Side-chain replacements in a minibinder against a Xanthomonas cassavae Arm domain

The site on this Arm DNA-binding domain-containing protein from Xanthomonas cassavae poses two chemical problems. A largely nonpolar helical face must be shielded from water, while strands and loops bearing polar and charged groups must be approached without leaving those groups unsatisfied. All structures and binding outcomes here are computational estimates, and none has been measured.

Target sequence: MGLITDAKARSLSPGGQAVPHGVITGLTLHPSPSQKGQGKWVLRYVSPATGKRRNAGLGAYPEVGIALAGKLAREMREQIAGGQDPLEVKAADHAKPKTPTFQEAAELLHAELRKL

Starting 93-residue minibinder: SEEEEDKAEREEFKEIYATGMELLKSIKKHPQLKKYLNLLKDALKYERSKFYEEFLAGEDDFDPDMPPEERREALEIKKRFDELEILADEIEQ

Modelled complex:
């Protein structure tokens, strides 16, 4: 089976079965549950750190097109081959929370509650 | 060990759920704390994302090789976070 086309991707039924990208093993397009012609790219892989099977989201179709999804998936496969879990790298790229952590939020609210 | 790590993760989740419910109920009881609602919602959303990276696509698309016990646990965690979000949305309304 060859590379998925835009005609095929746009024709998928909302909430239907995911279809393979066709070139990158483990890469699939999951149709939107509600909006025809839209979907999400997901790469299924085994974490080199934990050995657990994981699913990494690569973005929404059509904003992330077929070619770009393949490029992103190849980059993640290179990370995996190098011993890195892409989801751990992605979490680090979220770098600093803009908001307080849950513990910090809880401490703030508990302090306010003590004033009452 | 993996068992100890899994147990610690389950305990962390239980504490997040219990504290989150307590704080949301406190905001509901004390309207002057409502100004902190969005801060708490954002913090809970971030905690949810750490538990469910494999479901970031927003779908209930489970790995077909997932053992049934793991699937049930994942669904329970999702249900608990959904409860927190529903309560937060009710308070905001």
């Amino acid at each position: 089976m060859g590379l998925i086309t835009d005609a095929k991707a746009r024709s998928l039924s909302p909430g239907g079965q995911a279809v393979p990208h066709g070139v990158i093993t483990g890469l699939t397009l999951h149709p939107s549950p509600s909006q025809k012609g839209q979907g999400k790219w997901v790469l299924r892989y085994v974490s080199p750190a934990t050995g657990k099977r994981r699913n990494a989201g690569l973005g929404a179709y059509p904003e992330v097109g077929i070619a770009l999804a393949g490029k992103l998936a190849r980059e993640m496969r290179e990370q995996i081959a190098g011993g890195q879990d892409p989801l751990e790298v992605k979490a680090a790229d979220h770098a600093k929370p803009k908001t307080p952590t849950f513990q910090e939020a809880a401490e703030l609210l508990h302090a306010e509650l003590r004033k009452l | 060990s993996e068992e100890e790590e899994d147990k610690a993760e389950r305990e962390e989740f239980k504490e997040i759920y219990a504290t989150g419910m307590e704080l949301l109920k406190s905001i509901k009881k004390h309207p002057q704390l409502k100004k902190y609602l969005n801060l708490l919602k954002d913090a809970l959303k971030y905690e949810r994302s750490k538990f469910y990276e494999e479901f970031l696509a927003g779908e209930d698309d489970f790995d077909p090789d997932m053992p049934p016990e793991e699937r049930r646990e994942a669904l329970e965690i999702k249900k608990r976070f959904d409860e927190l979000e529903i309560l937060a949305d009710e308070i905001e309304q």

Initially, the binder's first two helices cover target Phe102, Leu109, Leu113 and their neighbors. Each candidate makes one replacement in the binder and is compared with the parent, meaning the best design so far.

The first candidate changes Ser49 to Asp in the second helix, where the serine has no stable target contact. The predicted consequence is stronger binding. Asp49 forms a salt bridge with target Lys40, and binder Tyr52 also settles against that lysine. Pairing the charges probably anchors this part of the helix, and the candidate becomes the parent.

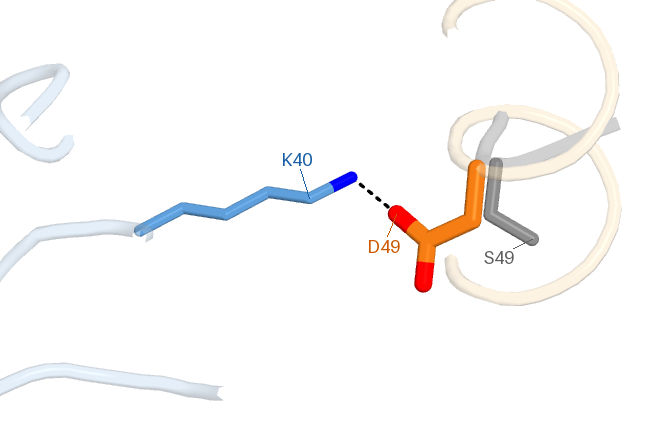
Ser49 to Asp beside target Lys40, with the old side chain gray, the new one orange and target residues blue, as in all close-ups. Only one of the repeated predictions is pictured each time, with dashes for its possible hydrogen bonds; the text goes by what most predictions agree on, which may be fewer bonds.

Asp42, in the same helix, only grazes target Thr99. With Asp42 to Glu, the binder likely ranks alongside the parent. Glu42 is equally peripheral. Binder Asp61 gains contact with target Arg44 while binder Tyr52 leaves target Lys40. The parent is retained.

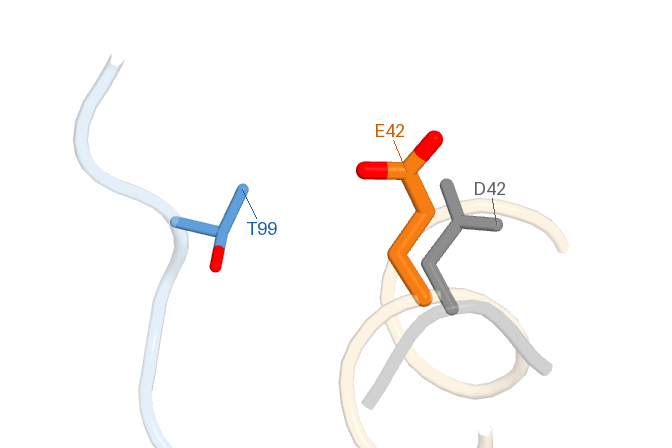
Asp42 to Glu, with target Thr99.

Leu23 to Ala shortens a first-helix side chain that rests on target Ala106, Leu109 and His110. The computed change in binding is a decrease. Ala23 scarcely reaches Leu109, and binder Glu22 loses its hydrogen bond to target His110. Neighboring contacts rearrange but apparently cannot make up for the missing nonpolar bulk, so leucine stays.

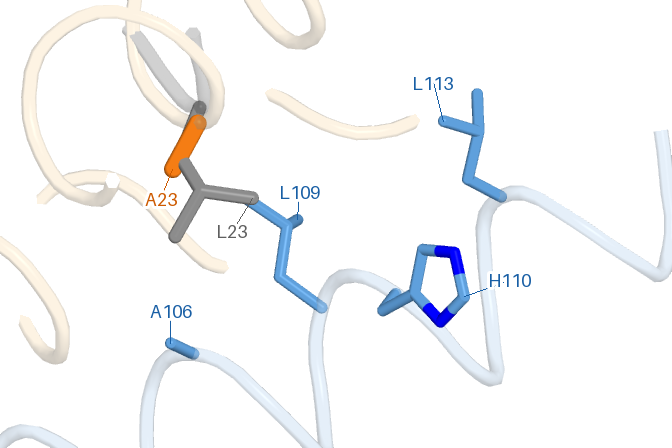
Leu23 to Ala, with target Ala106, Leu109, His110 and Leu113.

The binder is next changed by Tyr52 to Ile. This second-helix tyrosine lies against target Lys40 and makes a backbone hydrogen bond to target Asn55. What follows is a predicted impairment of binding. Ile52 has no lasting contact, the binder shifts, and the Asp49 salt bridge disappears. A shorter, beta-branched side chain may support this docking arrangement poorly. Tyrosine is kept.

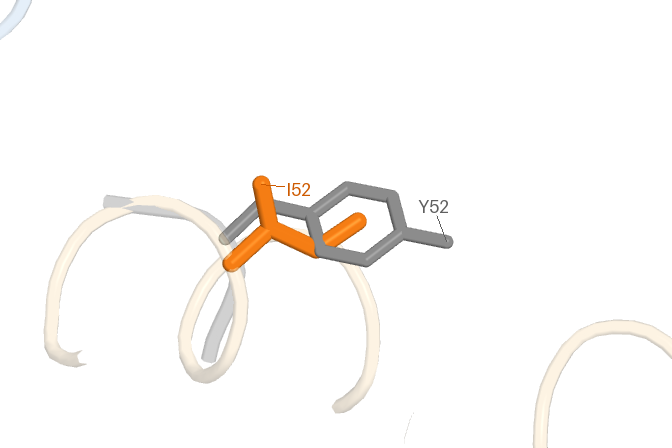
Tyr52 to Ile, with the old binder laid onto the new pose and no target residue near enough to draw.

Asp42 to Asn removes the charge from the residue that brushes target Thr99. What this does to modelled binding is essentially nothing. Asn42 makes no persistent contact, which, together with the glutamate result, suggests that the position contributes little. The parent is unchanged.

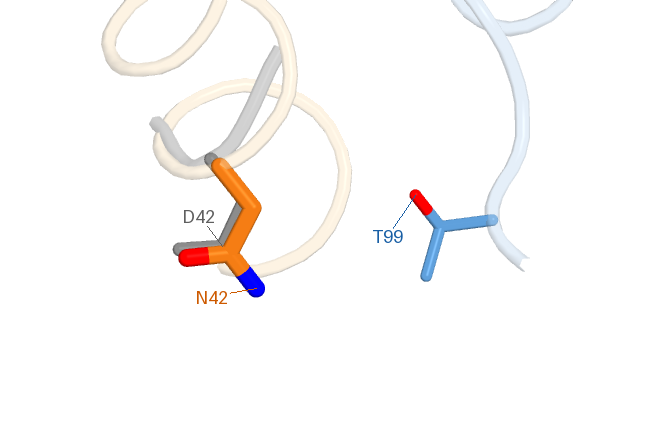
Asp42 to Asn, with target Thr99.

Leu23 to Tyr places an aromatic ring where leucine meets target Ala106, Leu109 and His110. Weaker binding is the expected consequence. Tyr23 keeps those partners, reaches target Leu113 and hydrogen bonds to His110, while binder Glu22 loses its own bond to that histidine. Since alanine also fares worse, the space seems best matched to leucine, which remains.

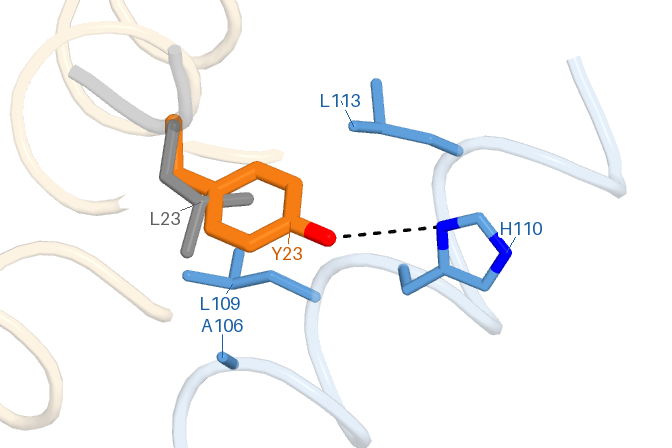
Leu23 to Tyr, with target Ala106, Leu109, His110 and Leu113.

Asp49 to Glu lengthens the acid paired with target Lys40. With this replacement, the binder likely ranks below the parent. The salt bridge survives, and another appears between binder Glu53 and target Arg54, so the contacts do not explain the decline. The more flexible chain may cost more to immobilize. Aspartate is retained.

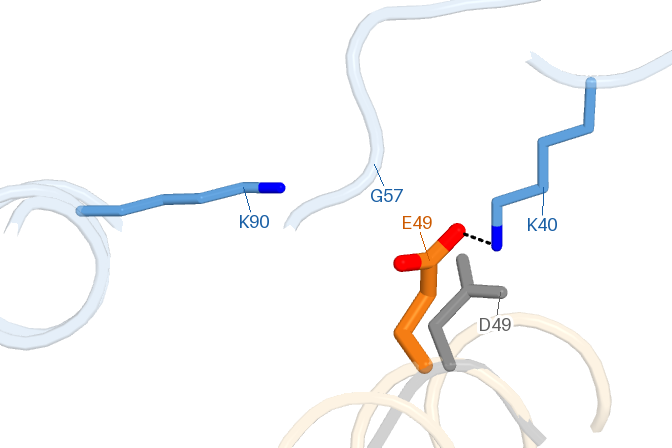
Asp49 to Glu, with target Lys40, Gly57 and Lys90.

Leu40 to Trp enlarges a second-helix residue touching target Phe102 and Leu109. No appreciable change in binding is predicted. The indole additionally covers target Ala105 and Ala106, while binder Gln32 loses contact with target Leu116. There appears to be room for the ring but no net reward, and the parent stands.

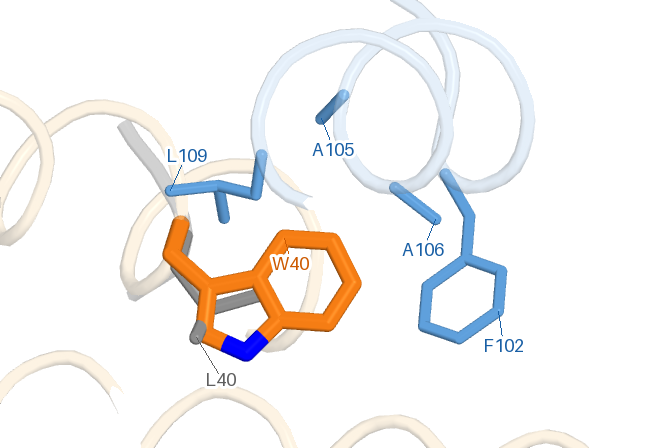
Leu40 to Trp, with target Phe102, Ala105, Ala106 and Leu109.

Leu56 to Gln alters the loop after the second helix, where leucine sits against target His30 and Val42 and makes a backbone hydrogen bond to target Arg44. A large impairment of predicted binding follows. The binder shifts, Gln56 only skims target Lys40, and binder Asp49 and Tyr52 both lose that lysine. Leucine probably provides a nonpolar anchor that an amide cannot, and it is kept.

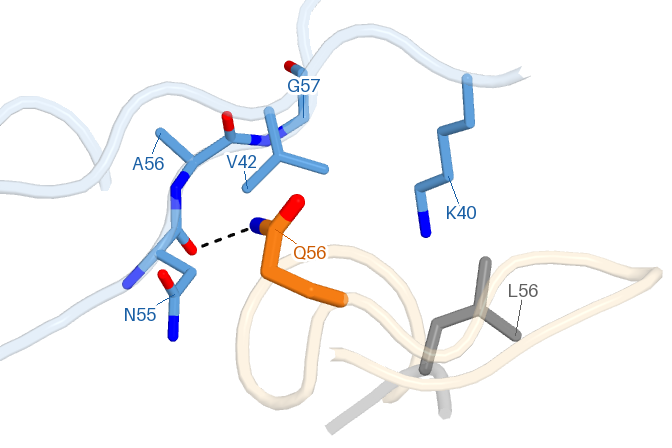
Leu56 to Gln, with target Lys40, Val42, Asn55, Ala56 and Gly57.

Glu54 to Tyr replaces a second-helix acid that forms a salt bridge with target Arg54. Its modelled effect is to reduce binding. Tyr54 makes only glancing contact with the arginine. Binder Asp61 gains a salt bridge to target Arg44, but this apparently does not repay the lost pair. The replacement is dropped.

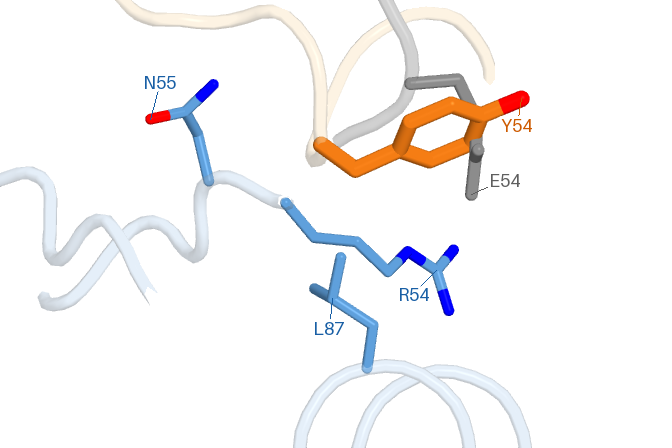
Glu54 to Tyr, with target Arg54, Asn55 and Leu87.

Glu53 to Gln neutralizes the adjacent residue, which contacts target Leu87 and shares a backbone-to-backbone hydrogen bond with target Asn55. The computed consequence is weakened binding. Gln53 has only marginal contact with target Arg54 and Leu87, and the Asp49 salt bridge is lost, as is contact between binder Asp89 and target Ser34. Because the two side chains have similar shapes, the charge is probably what matters. Glutamate stays.

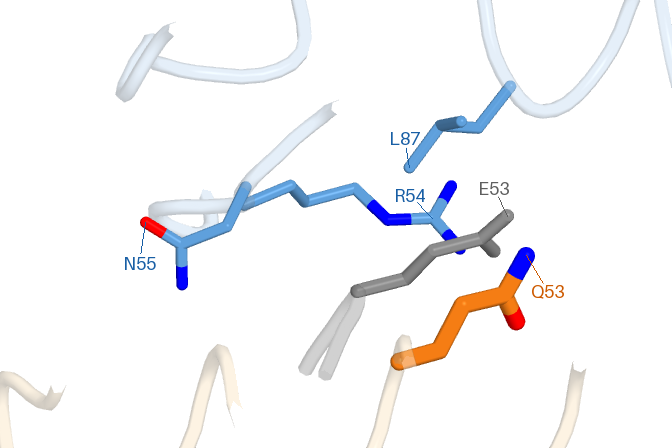
Glu53 to Gln, with target Arg54, Asn55 and Leu87.

Glu53 to Leu puts a hydrocarbon at the same position beside target Asn55 and Leu87. With it, the binder likely ranks far below the parent. The pose moves, Leu53 merely brushes target Asn55, Leu87 and His94, and binder Asp49 and Tyr52 disengage from target Lys40. Losing polarity as well as charge may explain the steeper fall. The parent is retained.

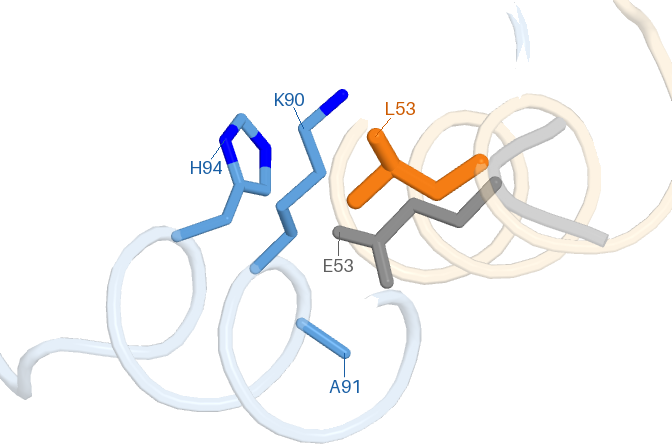
Glu53 to Leu, with target Lys90, Ala91 and His94.

Lys45 to Asp reverses a charge on the second helix, at a residue with no consistent target contact. Predicted binding increases. Asp45 has no direct partner either, so contacts offer no explanation, although a more negative binder may be better attracted to the target's lysines and arginines. This candidate becomes the parent.

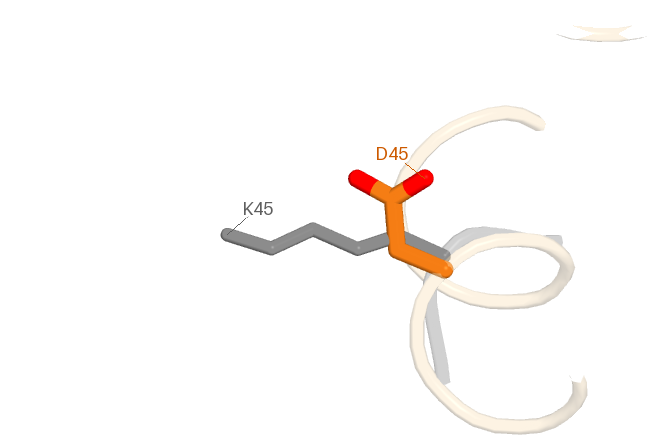
Lys45 to Asp, with no target residue near enough to draw.

The binder is then changed by Asp60 to Leu, at a loop residue hydrogen bonded to target Gln17. What follows in the model is impaired binding. Leu60 lies against target Ala18 and His30, and binder Asp63 gains a salt bridge to target Arg44. These gains seem to be worth less than the lost hydrogen bond and negative charge, and aspartate is kept.

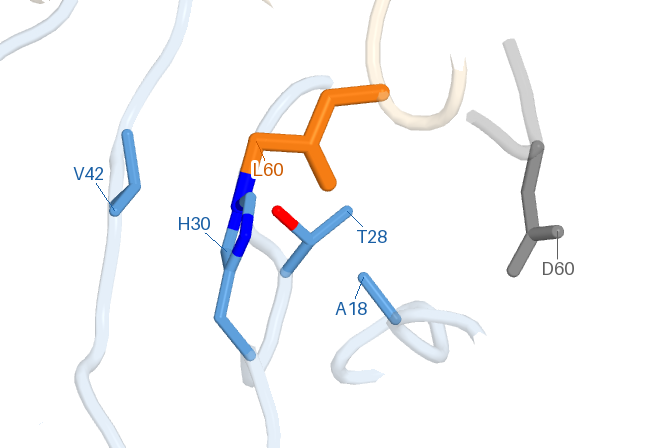
Asp60 to Leu, with target Ala18, Thr28, His30 and Val42.

Glu54 to Ala truncates the acid that pairs with target Arg54. The expected effect is reduced binding. Ala54 has no sustained contact, and the backbone hydrogen bonds from binder Tyr52 and Glu53 to target Asn55 vanish, although binder Asp61 and Glu85 gain contacts elsewhere. As with tyrosine, losing the salt bridge is the likely cause. Glutamate remains.

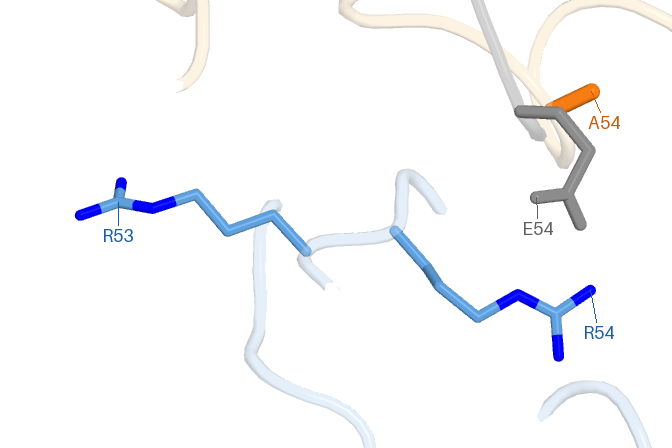
Glu54 to Ala, with target Arg53 and Arg54.

Gly58 to Glu adds a side chain at a loop position with no regular target contact. The predicted consequence is strengthened binding. Glu58 rests against target Ala18 and His30 and hydrogen bonds to the histidine. Backbone hydrogen bonds are also gained, from binder Glu53 to target Asn55 and from binder Leu56 to target Arg44. The new side chain plausibly steadies the loop against the strands, and this candidate becomes the parent.

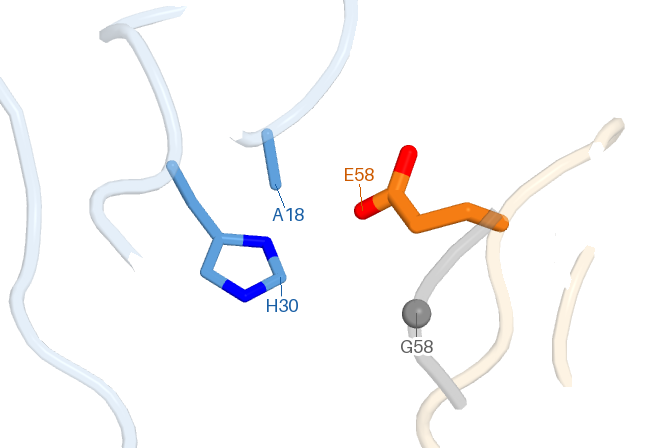
Gly58 to Glu, with target Ala18 and His30.

Ser26, in the first helix, touches target Leu113. With Ser26 to Glu, the binder likely ranks level with the parent. Glu26 keeps that contact and finds no charged partner, suggesting that an extra acid offers little on this nonpolar face. The replacement is not carried forward.

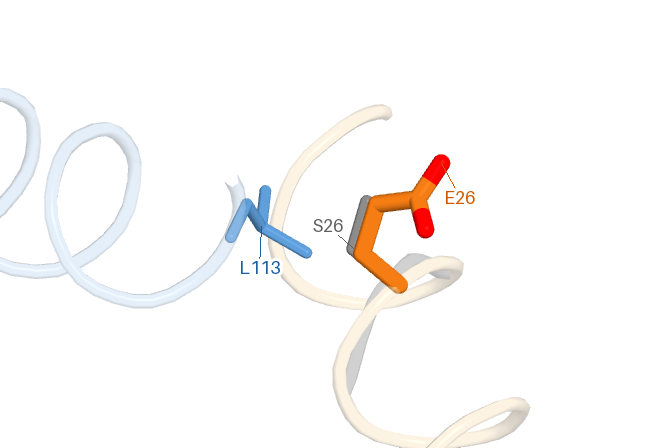
Ser26 to Glu, with target Leu113.

Leu56 to Arg introduces a positive charge where leucine now contacts target His30, Val42 and Asn55, with its backbone bonded to target Arg44. Computed binding decreases. Arg56 preserves these interactions and adds a hydrogen bond to His30, but binder Glu53 loses a backbone hydrogen bond to Asn55. As with glutamine, a polar group seems ill suited here, and nearby Arg44 may also repel it. Leucine is retained.

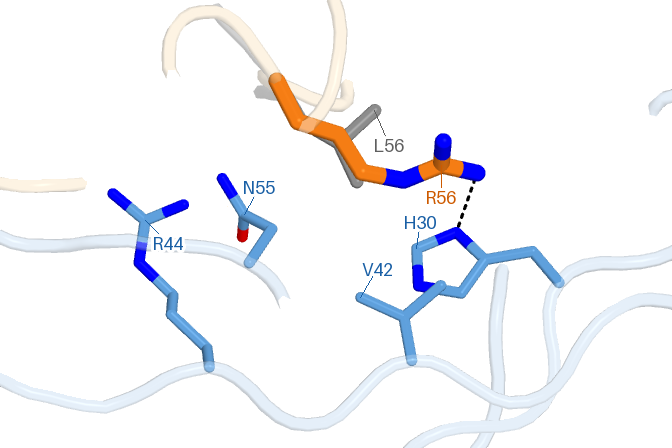
Leu56 to Arg, with target His30, Val42, Arg44 and Asn55.

The best design overall combines Ser49 to Asp, Lys45 to Asp and Gly58 to Glu. It has a confidently modelled interface and is predicted to bind far better than the starting design.

Final sequence: SEEEEDKAEREEFKEIYATGMELLKSIKKHPQLKKYLNLLKDALDYERDKFYEEFLAEEDDFDPDMPPEERREALEIKKRFDELEILADEIEQ

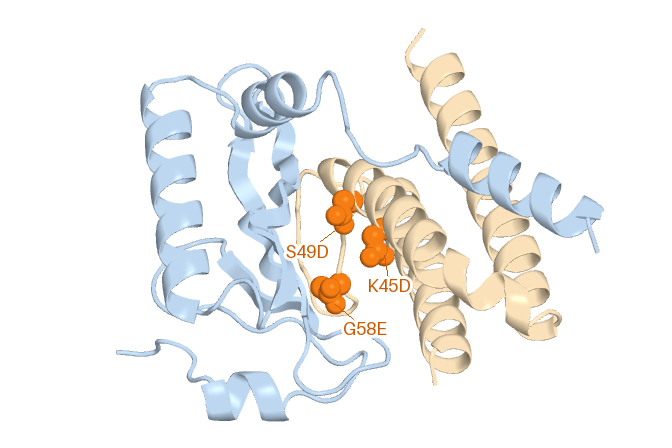
The final complex, with the target pale blue, the binder pale orange and side chains that differ from the start as orange spheres.

On the target's helical face, the predictions favor well-fitted nonpolar side chains. Binder Leu23 covers target Ala106, Leu109 and His110 and is preferred to both alanine and tyrosine, while leucine or tryptophan serves at binder position 40, against target Phe102. Binder positions 26 and 42 tolerate the polar replacements tried.

Along the strands, the predictions favor acids around a nonpolar anchor, binder Leu56 on target His30 and Val42. Binder Asp49, in preference to glutamate, pairs with target Lys40; binder Glu53 and Glu54 pair with target Arg54; and binder Glu58 hydrogen bonds to target His30. Tyrosine is preferred at binder position 52, beside target Asn55, and aspartate at positions 45 and 60. The changes to avoid are removing these acids, making position 56 polar or positive, and adding contacts at the expense of an existing fit.